Design review of a nanobody against a VRR-NUC domain protein

A tyrosine flanked by acidic side chains along a helix marked the site examined on this target, a VRR-NUC domain-containing protein from a Bacteroidota bacterium. Every structure and every effect on binding described here was predicted computationally, and none was measured.

Target sequence: MKKPWTKVPESDIETYLVEAVKDIGGECIKGNAHNSRGMPDRIAILPKGLVVFIEVKRPGLKPRPNQRVRIKRFRKMGHTAVYVNTYGMIDALIRWMQRQMADRRVVGTEQVCNRMTCNERITIPWKEHVEKLYT

Starting nanobody (VHH): QVQLQESGGGLVQPGGSLRLSCAASGSISSYSIMGWYRQTPGNQRELVATIYSTDIRYYADSLKGRFTISRENAENTVYLQMNSLKPEDTAIYYCKYFVKDRGSGFHIYWGQGTQVTVSS

Computed backbone of the complex, before any changes:
Amino acid sequence: MKKPWTKVPESDIETYLVEAVKDIGGECIKGNAHNSRGMPDRIAILPKGLVVFIEVKRPGLKPRPNQRVRIKRFRKMGHTAVYVNTYGMIDALIRWMQRQMADRRVVGTEQVCNRMTCNERITIPWKEHVEKLYT
Amino acid sequence: QVQLQESGGGLVQPGGSLRLSCAASGSISSYSIMGWYRQTPGNQRELVATIYSTDIRYYADSLKGRFTISRENAENTVYLQMNSLKPEDTAIYYCKYFVKDRGSGFHIYWGQGTQVTVSS
């Protein structure tokens, strides 16, 4: 795909993102916008419990006002929410994701379940953790 | 245009080793991702390993350190060293190149695949 940057459609940016996330072991699923205006277009689900909300735009465009409000709200809740509109921004985002996964500061489900308050005196109501309690 | 040439597949006994290589003809930018996927009949291609132009690497968790991806920058070639092979590693292995050109374009190229068979 040899296009001038000004004519790259949003779908090309999105395809690049989806494939790049797959290449680092993730899944880049569509955000569902049924009852939630401004929901980012994509949710990257990555190893080590990393989740990133991603708004995809064609080059030169930025998120609309309602999308910016949602991104800011997600960030205030402690989530990573970004937008991308060039292949270069996606490359930078992918490198950032790889460093986060290598850093291992993102808490996995097993680590949360193995904390003293999770597994010892307060029985977790989730049946999926019962096996660890009986070993 | 980039063309990919895979080699190094074949039949090997459990516990054995193989080295796959994939050479690209054409220009590959420093932002290229090169990698290997594998596929068994009736299933989607699954990620094995990838390497960025900066030598940052990723491996699927199922490999548990048995496989090593590397590349030769001057030749635009990616390698997959596969050690301690198991019957479950039997698959067609495909190389994949993310190639950026000097313009604003990108291309995704797949090799034609090389068969790896692990059996006694």
């Amino acid at each position: 795909m040899k296009k001038p940057w000004t004519k790259v459609p949003e779908s090309d940016i999105e395809t690049y993102l989806v494939e790049a996330v797959k290449d680092i072991g993730g899944e880049c699923i569509k955000g569902n916008a049924h009852n939630s205006r401004g929901m980012p277009d994509r949710i990257a689900i990555l190893p080590k419990g990393l989740v990133v909300f991603i708004e995809v735009k064609r080059p030169g465009l930025k998120p609309r006002p309602n999308q910016r409000v949602r991104i800011k709200r997600f960030r205030k809740m402690g989530h990573t929410a970004v937008y991308v509109n060039t292949y270069g921004m996606i490359d930078a985002l992918i490198r950032w994701m790889q460093r986060q996964m290598a850093d291992r500061r993102v808490v996995g489900t097993e680590q949360v379940c193995n904390r003293m308050t999770c597994n010892e005196r307060i029985t977790i109501p989730w049946k999926e953790h019962v096996e660890k309690l009986y070993t | 245009q980039v063309q990919l040439q895979e080699s190094g597949g074949g039949l090997v006994q459990p516990g054995g080793s193989l080295r796959l290589s994939c050479a690209a003809s054409g220009s590959i930018s420093s932002y290229s991702i090169m990698g290997w996927y594998r596929q068994t009949p009736g299933n989607q291609r699954e990620l094995v390993a990838t390497i960025y132009s900066t030598d940052i690497r990723y491996y699927a968790d199922s490999l548990k350190g048995r496989f090593t991806i590397s590349r030769e920058n001057a030749e635009n070639t990616v390698y997959l060293q596969m050690n301690s092979l198991k019957p479950e590693d039997t698959a067609i292995y495909y190389c994949k190149y993310f190639v950026k050109d000097r313009g604003s374009g990108f291309h995704i190229y797949w090799g034609q695949g090389t068969q790896v068979t692990v059996s006694s």

Numbering ran sequentially along each chain and did not follow an antibody scheme. Each trial was built on the current lead, initially the starting nanobody, which could not be placed reliably on the target.

In trial 1, Tyr52Gly + Phe98Tyr + Phe106Tyr + Ile108Leu was predicted to destabilize the complex. It removed a ring from the binder's CDR2 loop and added hydroxyls to CDR3, but neither design had a dependable pose to explain the result.

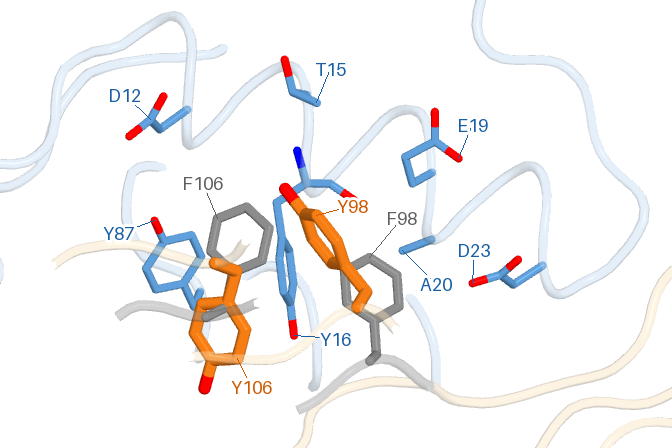
Phe98Tyr + Phe106Tyr near target Asp12, Tyr16, Glu19 and Tyr87, with old side chains gray, new ones orange and target residues blue. Only one of the repeated predictions is pictured each time, with dashes for its possible hydrogen bonds; the text counts only contacts that most of the models share.

The Ile33Asn + Asp101Glu variant of trial 2 looked like a worse binder than the current lead in the prediction. It made a hydrophobic CDR1 position polar and lengthened a CDR3 acid. Placement remained uncertain, leaving the cause open.

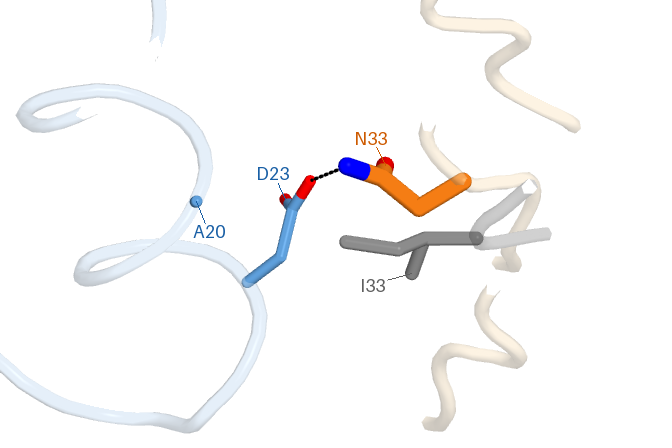
Ile33Asn beside target Ala20 and Asp23.

Bearing Phe98Trp in trial 3, the binder was expected to bind less strongly. A larger ring may have been a poor fit at this CDR3 position, though there were no reliable contacts to confirm that.

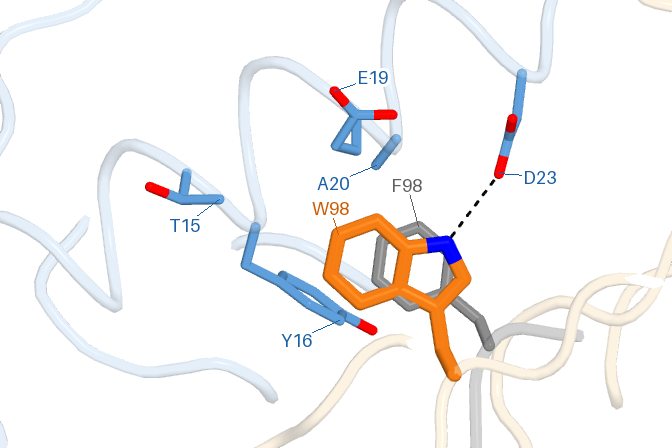
Phe98Trp with target Thr15, Tyr16, Glu19, Ala20 and Asp23.

The computed outcome of trial 4, Lys100Ile, was a less stable complex. CDR3 lost a positive charge that might have suited the acidic site, but the pose was again unresolved. The starting nanobody remained the current lead.

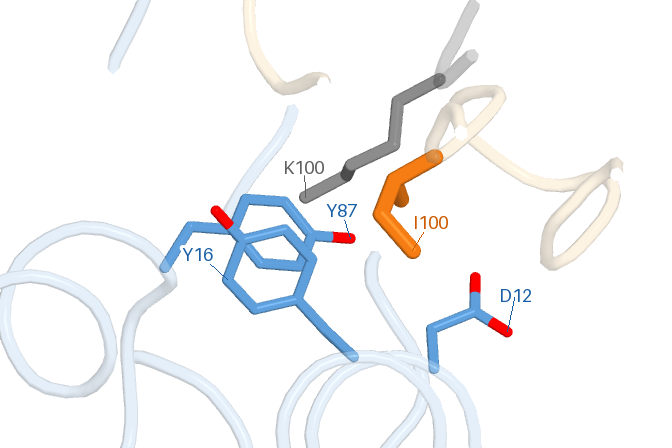
Lys100Ile near target Asp12, Tyr16 and Tyr87, with the earlier binder superimposed on the variant's pose.

In trial 5, Phe98Leu + Phe106Leu looked like a far better binder in the model and became the current lead. A defined pose emerged, with the binder's Leu98 against target Tyr16 and Glu19. Its Leu106 lay against target Asp12, Thr15 and Tyr16 and made a backbone hydrogen bond to Asp12. Leucines probably fitted around the target tyrosine more easily than rigid rings while remaining hydrophobic, although neither replacement was tested alone.

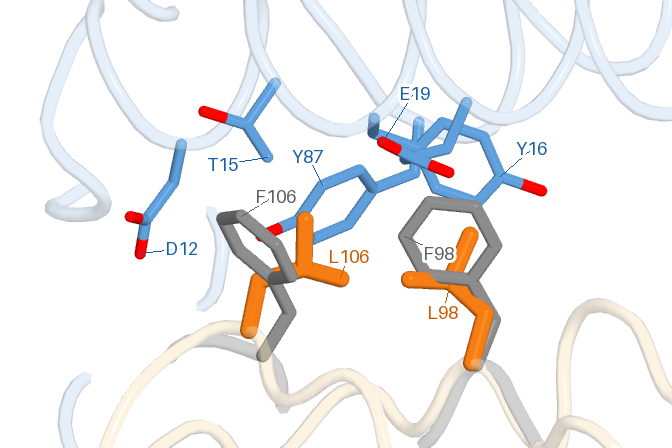
Phe98Leu + Phe106Leu around target Asp12, Tyr16 and Glu19, with the earlier binder superimposed on the variant's pose.

With Tyr52Phe in trial 6, the binder was predicted to bind much more strongly, and the replacement was kept. The CDR2 tyrosine had hydrogen-bonded to the backbone of target Ala20 and touched Ile94. Phenylalanine nestled among target Ala20, Ile24 and Ile94, suggesting that this nonpolar patch preferred a ring without a hydroxyl. Elsewhere, binder Tyr31 gained contact with target Tyr16, Tyr87 and Gly88, while binder Lys100 left target Tyr87 and binder Arg102 left target Lys2 and Lys3.

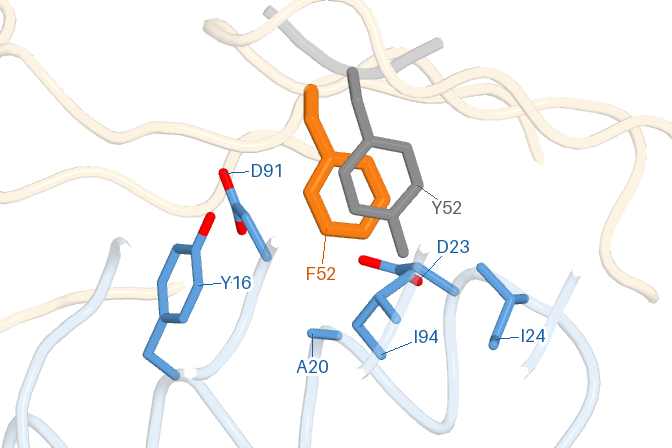
Tyr52Phe among target Ala20, Ile24 and Ile94.

Trial 7, Tyr31Val + Thr50Lys + Ile56Val + Tyr58Asp, greatly destabilized the modelled complex, and the defined pose was lost. In the current lead, Tyr31 and Ile56 had covered target residues from Tyr87 to Arg95, Thr50 had hydrogen-bonded to the backbone of target Asp23, and Tyr58 had rested on target Ile24 and Gly25. Smaller side chains and new charges could both have disrupted this packing.

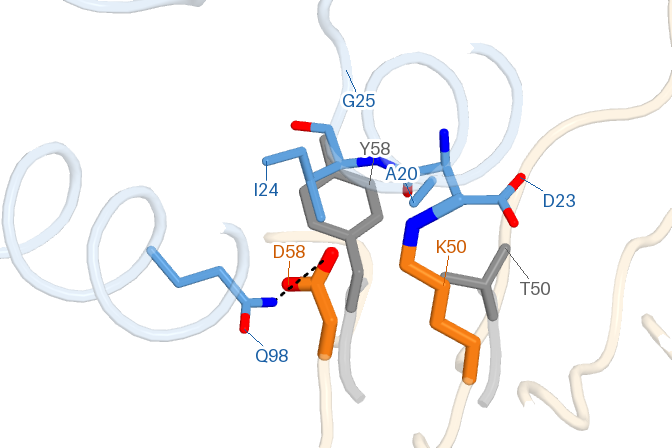
Thr50Lys + Tyr58Asp near target Asp23, Ile24 and Gly25.

The Ser104Thr variant of trial 8 looked neither better nor worse in predicted binding and was not kept. The CDR3 serine had only grazed target Asp12, and threonine made no lasting contact, so little appeared to depend on the extra methyl group.

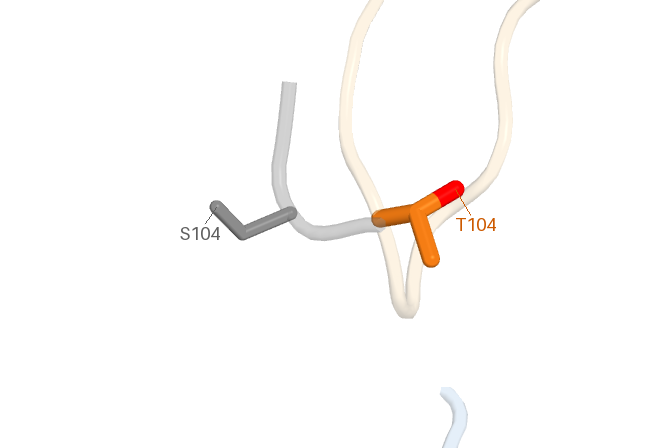
Ser104Thr, with no target residue near enough to be drawn.

Carrying Ile33Val + Thr54Lys + Gly105Arg + Leu106Ile in trial 9, the binder was expected to bind far less strongly. Its Arg105 formed a salt bridge with target Asp12, but the pose shifted. Binder Val33 lost target Tyr16 and Ala20, binder Lys54 lost the threonine's hydrogen bonds to target Asp91 and Arg95, and binder Ile106 lost target Asp12 and Thr15. The new charge pair apparently could not offset these losses.

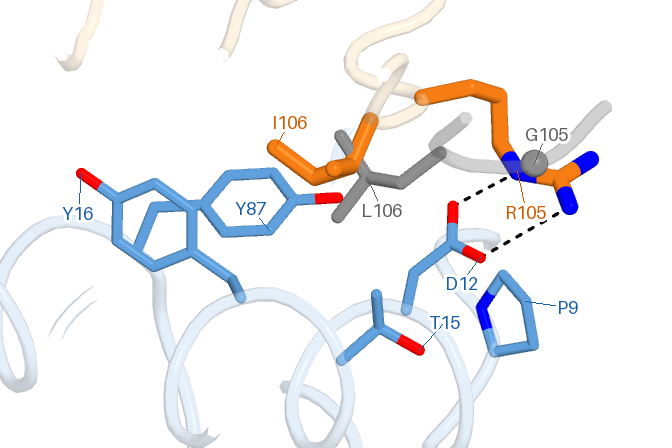
Gly105Arg + Leu106Ile with target Pro9, Asp12, Tyr16 and Tyr87.

In trial 10, Thr54Ser + Tyr58Asn + Arg102Pro + Ile108Val was computed to stabilize the complex, and all were carried forward. In CDR2, Ser54 preserved the hydrogen bonds to target Asp91 and Arg95, while Asn58 stayed on target Ile24 and traded contact with Gly25 for a hydrogen bond to Gln98. In CDR3, Val108 still met target Glu19, and position 102 still had no steady partner. Binder Tyr31 lost contact with target Gly88 and Asp91. The new amide's hydrogen bond may have helped, but its contribution was not isolated.

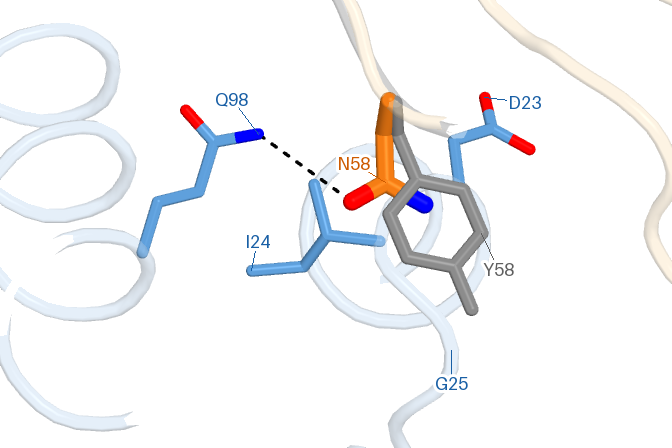
Tyr58Asn beside target Asp23, Ile24, Gly25 and Gln98.

The trial 11 variant, Tyr31Phe + Ile33Val + Phe52Met + Leu106Ala, was modelled as a worse binder than the current lead. In a shifted pose, binder Phe31 left target Tyr87, Val33 held only target Asp23, and Met52 merely brushed the target. Binder Ala106 gained a backbone hydrogen bond to target Tyr87 but lost Asp12 and Thr15. Thinner hydrophobic packing was a likely cause.

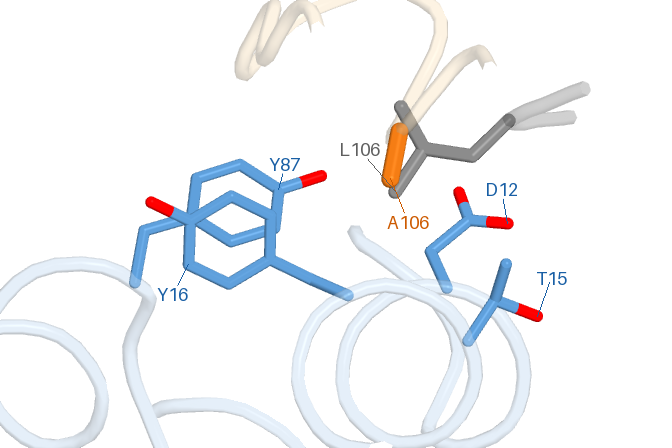
Leu106Ala with target Asp12, Thr15, Tyr16 and Tyr87.

With Phe52Ile + Ile56Leu in trial 12, predicted binding was far weaker. Binder Ile52 touched target Asp91 in place of Ala20, Ile24 and Ile94, while binder Leu56 kept target Ile94 and Arg95 but lost Asp91. The binder's framework Leu47 also came away from target Asp23 and Ile24. Both replacements were hydrophobic, so shape seemed to matter here.

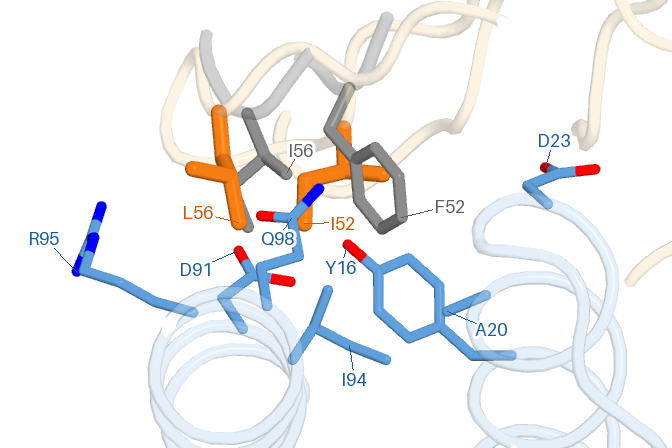
Phe52Ile + Ile56Leu near target Ala20, Asp91, Ile94 and Arg95.

The predicted outcome of trial 13, Ile33Leu + Phe52Leu, was a much less stable complex. Binder Leu33 lost target Asp23, and binder Leu52 kept target Ile94 but exchanged Ala20 and Ile24 for Asp91. The hydrogen bond from binder Thr50 disappeared too. An aliphatic side chain again seemed unable to span the patch that phenylalanine had covered.

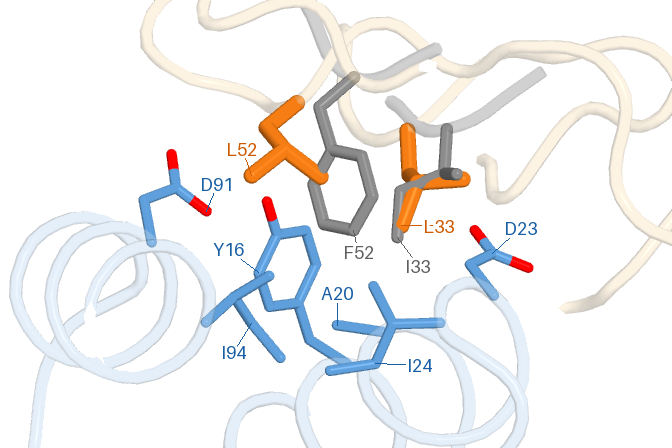
Ile33Leu + Phe52Leu among target Tyr16, Ala20, Asp23, Ile24 and Ile94.

In trial 14, Tyr31Ile + Lys96Thr looked like a far worse binder in the prediction, with no trustworthy pose. Binder Tyr31 had leaned on target Tyr87, and Lys96 in CDR3 had formed salt bridges with target Glu19 and Asp23. A short, neutral threonine could not supply that pairing, although losing the ring may also have contributed.

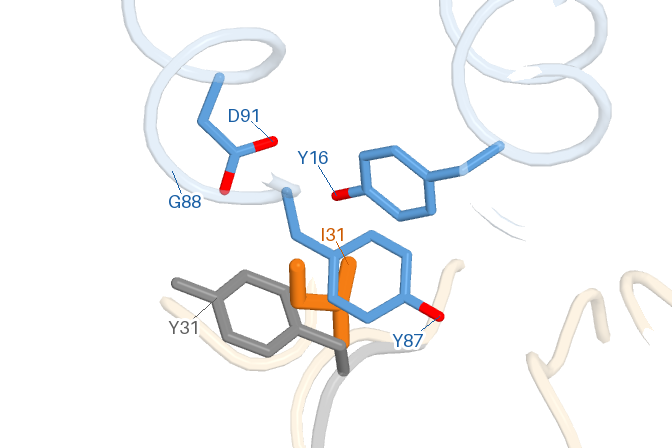
Tyr31Ile near target Tyr16, Tyr87, Gly88 and Asp91, with the variant superimposed on the earlier design's pose.

Bearing Gly105Pro in trial 15, the binder was expected to bind about as strongly as before, and the current lead stood. Both residues only skimmed target Asp12. CDR3 seemed to tolerate the stiffer backbone, even though its Leu106 lost contact with target Tyr87.

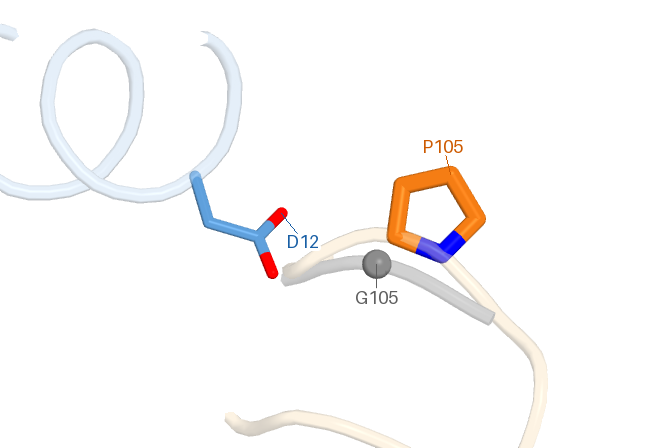
Gly105Pro beside target Asp12.

Trial 16, Met34Arg + Ser54Thr + Ser104Gly + Leu106Ala, was predicted to destabilize the complex severely. Binder Arg34 made no steady contact, and Gly104 scarcely reached the target. The pose shifted, binder Ala106 again lost target Asp12 and Thr15, and binder Thr54 lost the serine's hydrogen bonds. Threonine had made those bonds in an earlier lead, so the shortened side chain at 106, or a new charge at the usually inward-facing position 34, seemed likelier causes.

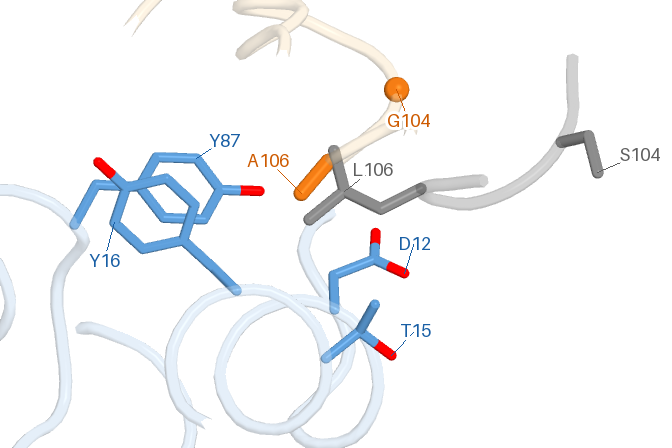
Ser104Gly + Leu106Ala with target Asp12, Thr15, Tyr16 and Tyr87.

The best design overall came from trial 10 and carried Tyr52Phe + Thr54Ser + Tyr58Asn + Phe98Leu + Arg102Pro + Phe106Leu + Ile108Val. Its interface was modelled with confidence, and its predicted binding was far better than that of the starting nanobody.

Final sequence: QVQLQESGGGLVQPGGSLRLSCAASGSISSYSIMGWYRQTPGNQRELVATIFSSDIRNYADSLKGRFTISRENAENTVYLQMNSLKPEDTAIYYCKYLVKDPGSGLHVYWGQGTQVTVSS

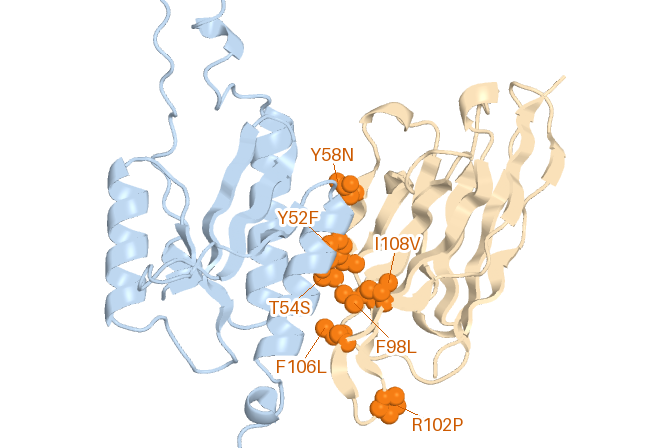
The whole final complex, with the target pale blue, the binder pale orange and side chains that differ from the start as orange spheres.

The predictions favored leucines at binder positions 98 and 106 around target Tyr16, and phenylalanine at 52 across target Ala20, Ile24 and Ile94, the only gain traced to a single replacement. The binder's Ile33 and Ile56 extended that packing, and its Tyr31 met target Tyr87. Around this core, the favored design paired Lys96 with target Glu19 and Asp23, and Lys100 with target Asp12. It also offered hydrogen bonds from Tyr37 and Thr50 to target Asp23, from a small hydroxyl side chain at 54 to target Asp91, and from Asn58 to target Gln98.

Binder positions 104 and 105 tolerated threonine and proline, respectively, without predicted benefit. The predictions disfavored tryptophan at 98 and isoleucine at 100, each tested alone on the starting nanobody. On the weaker evidence of combined replacements, they also argued against nonaromatic residues at 52, alanine or isoleucine at 106, lysine at 50 or 54, and giving up the binder's Tyr31, Ile33, Ile56 or Lys96.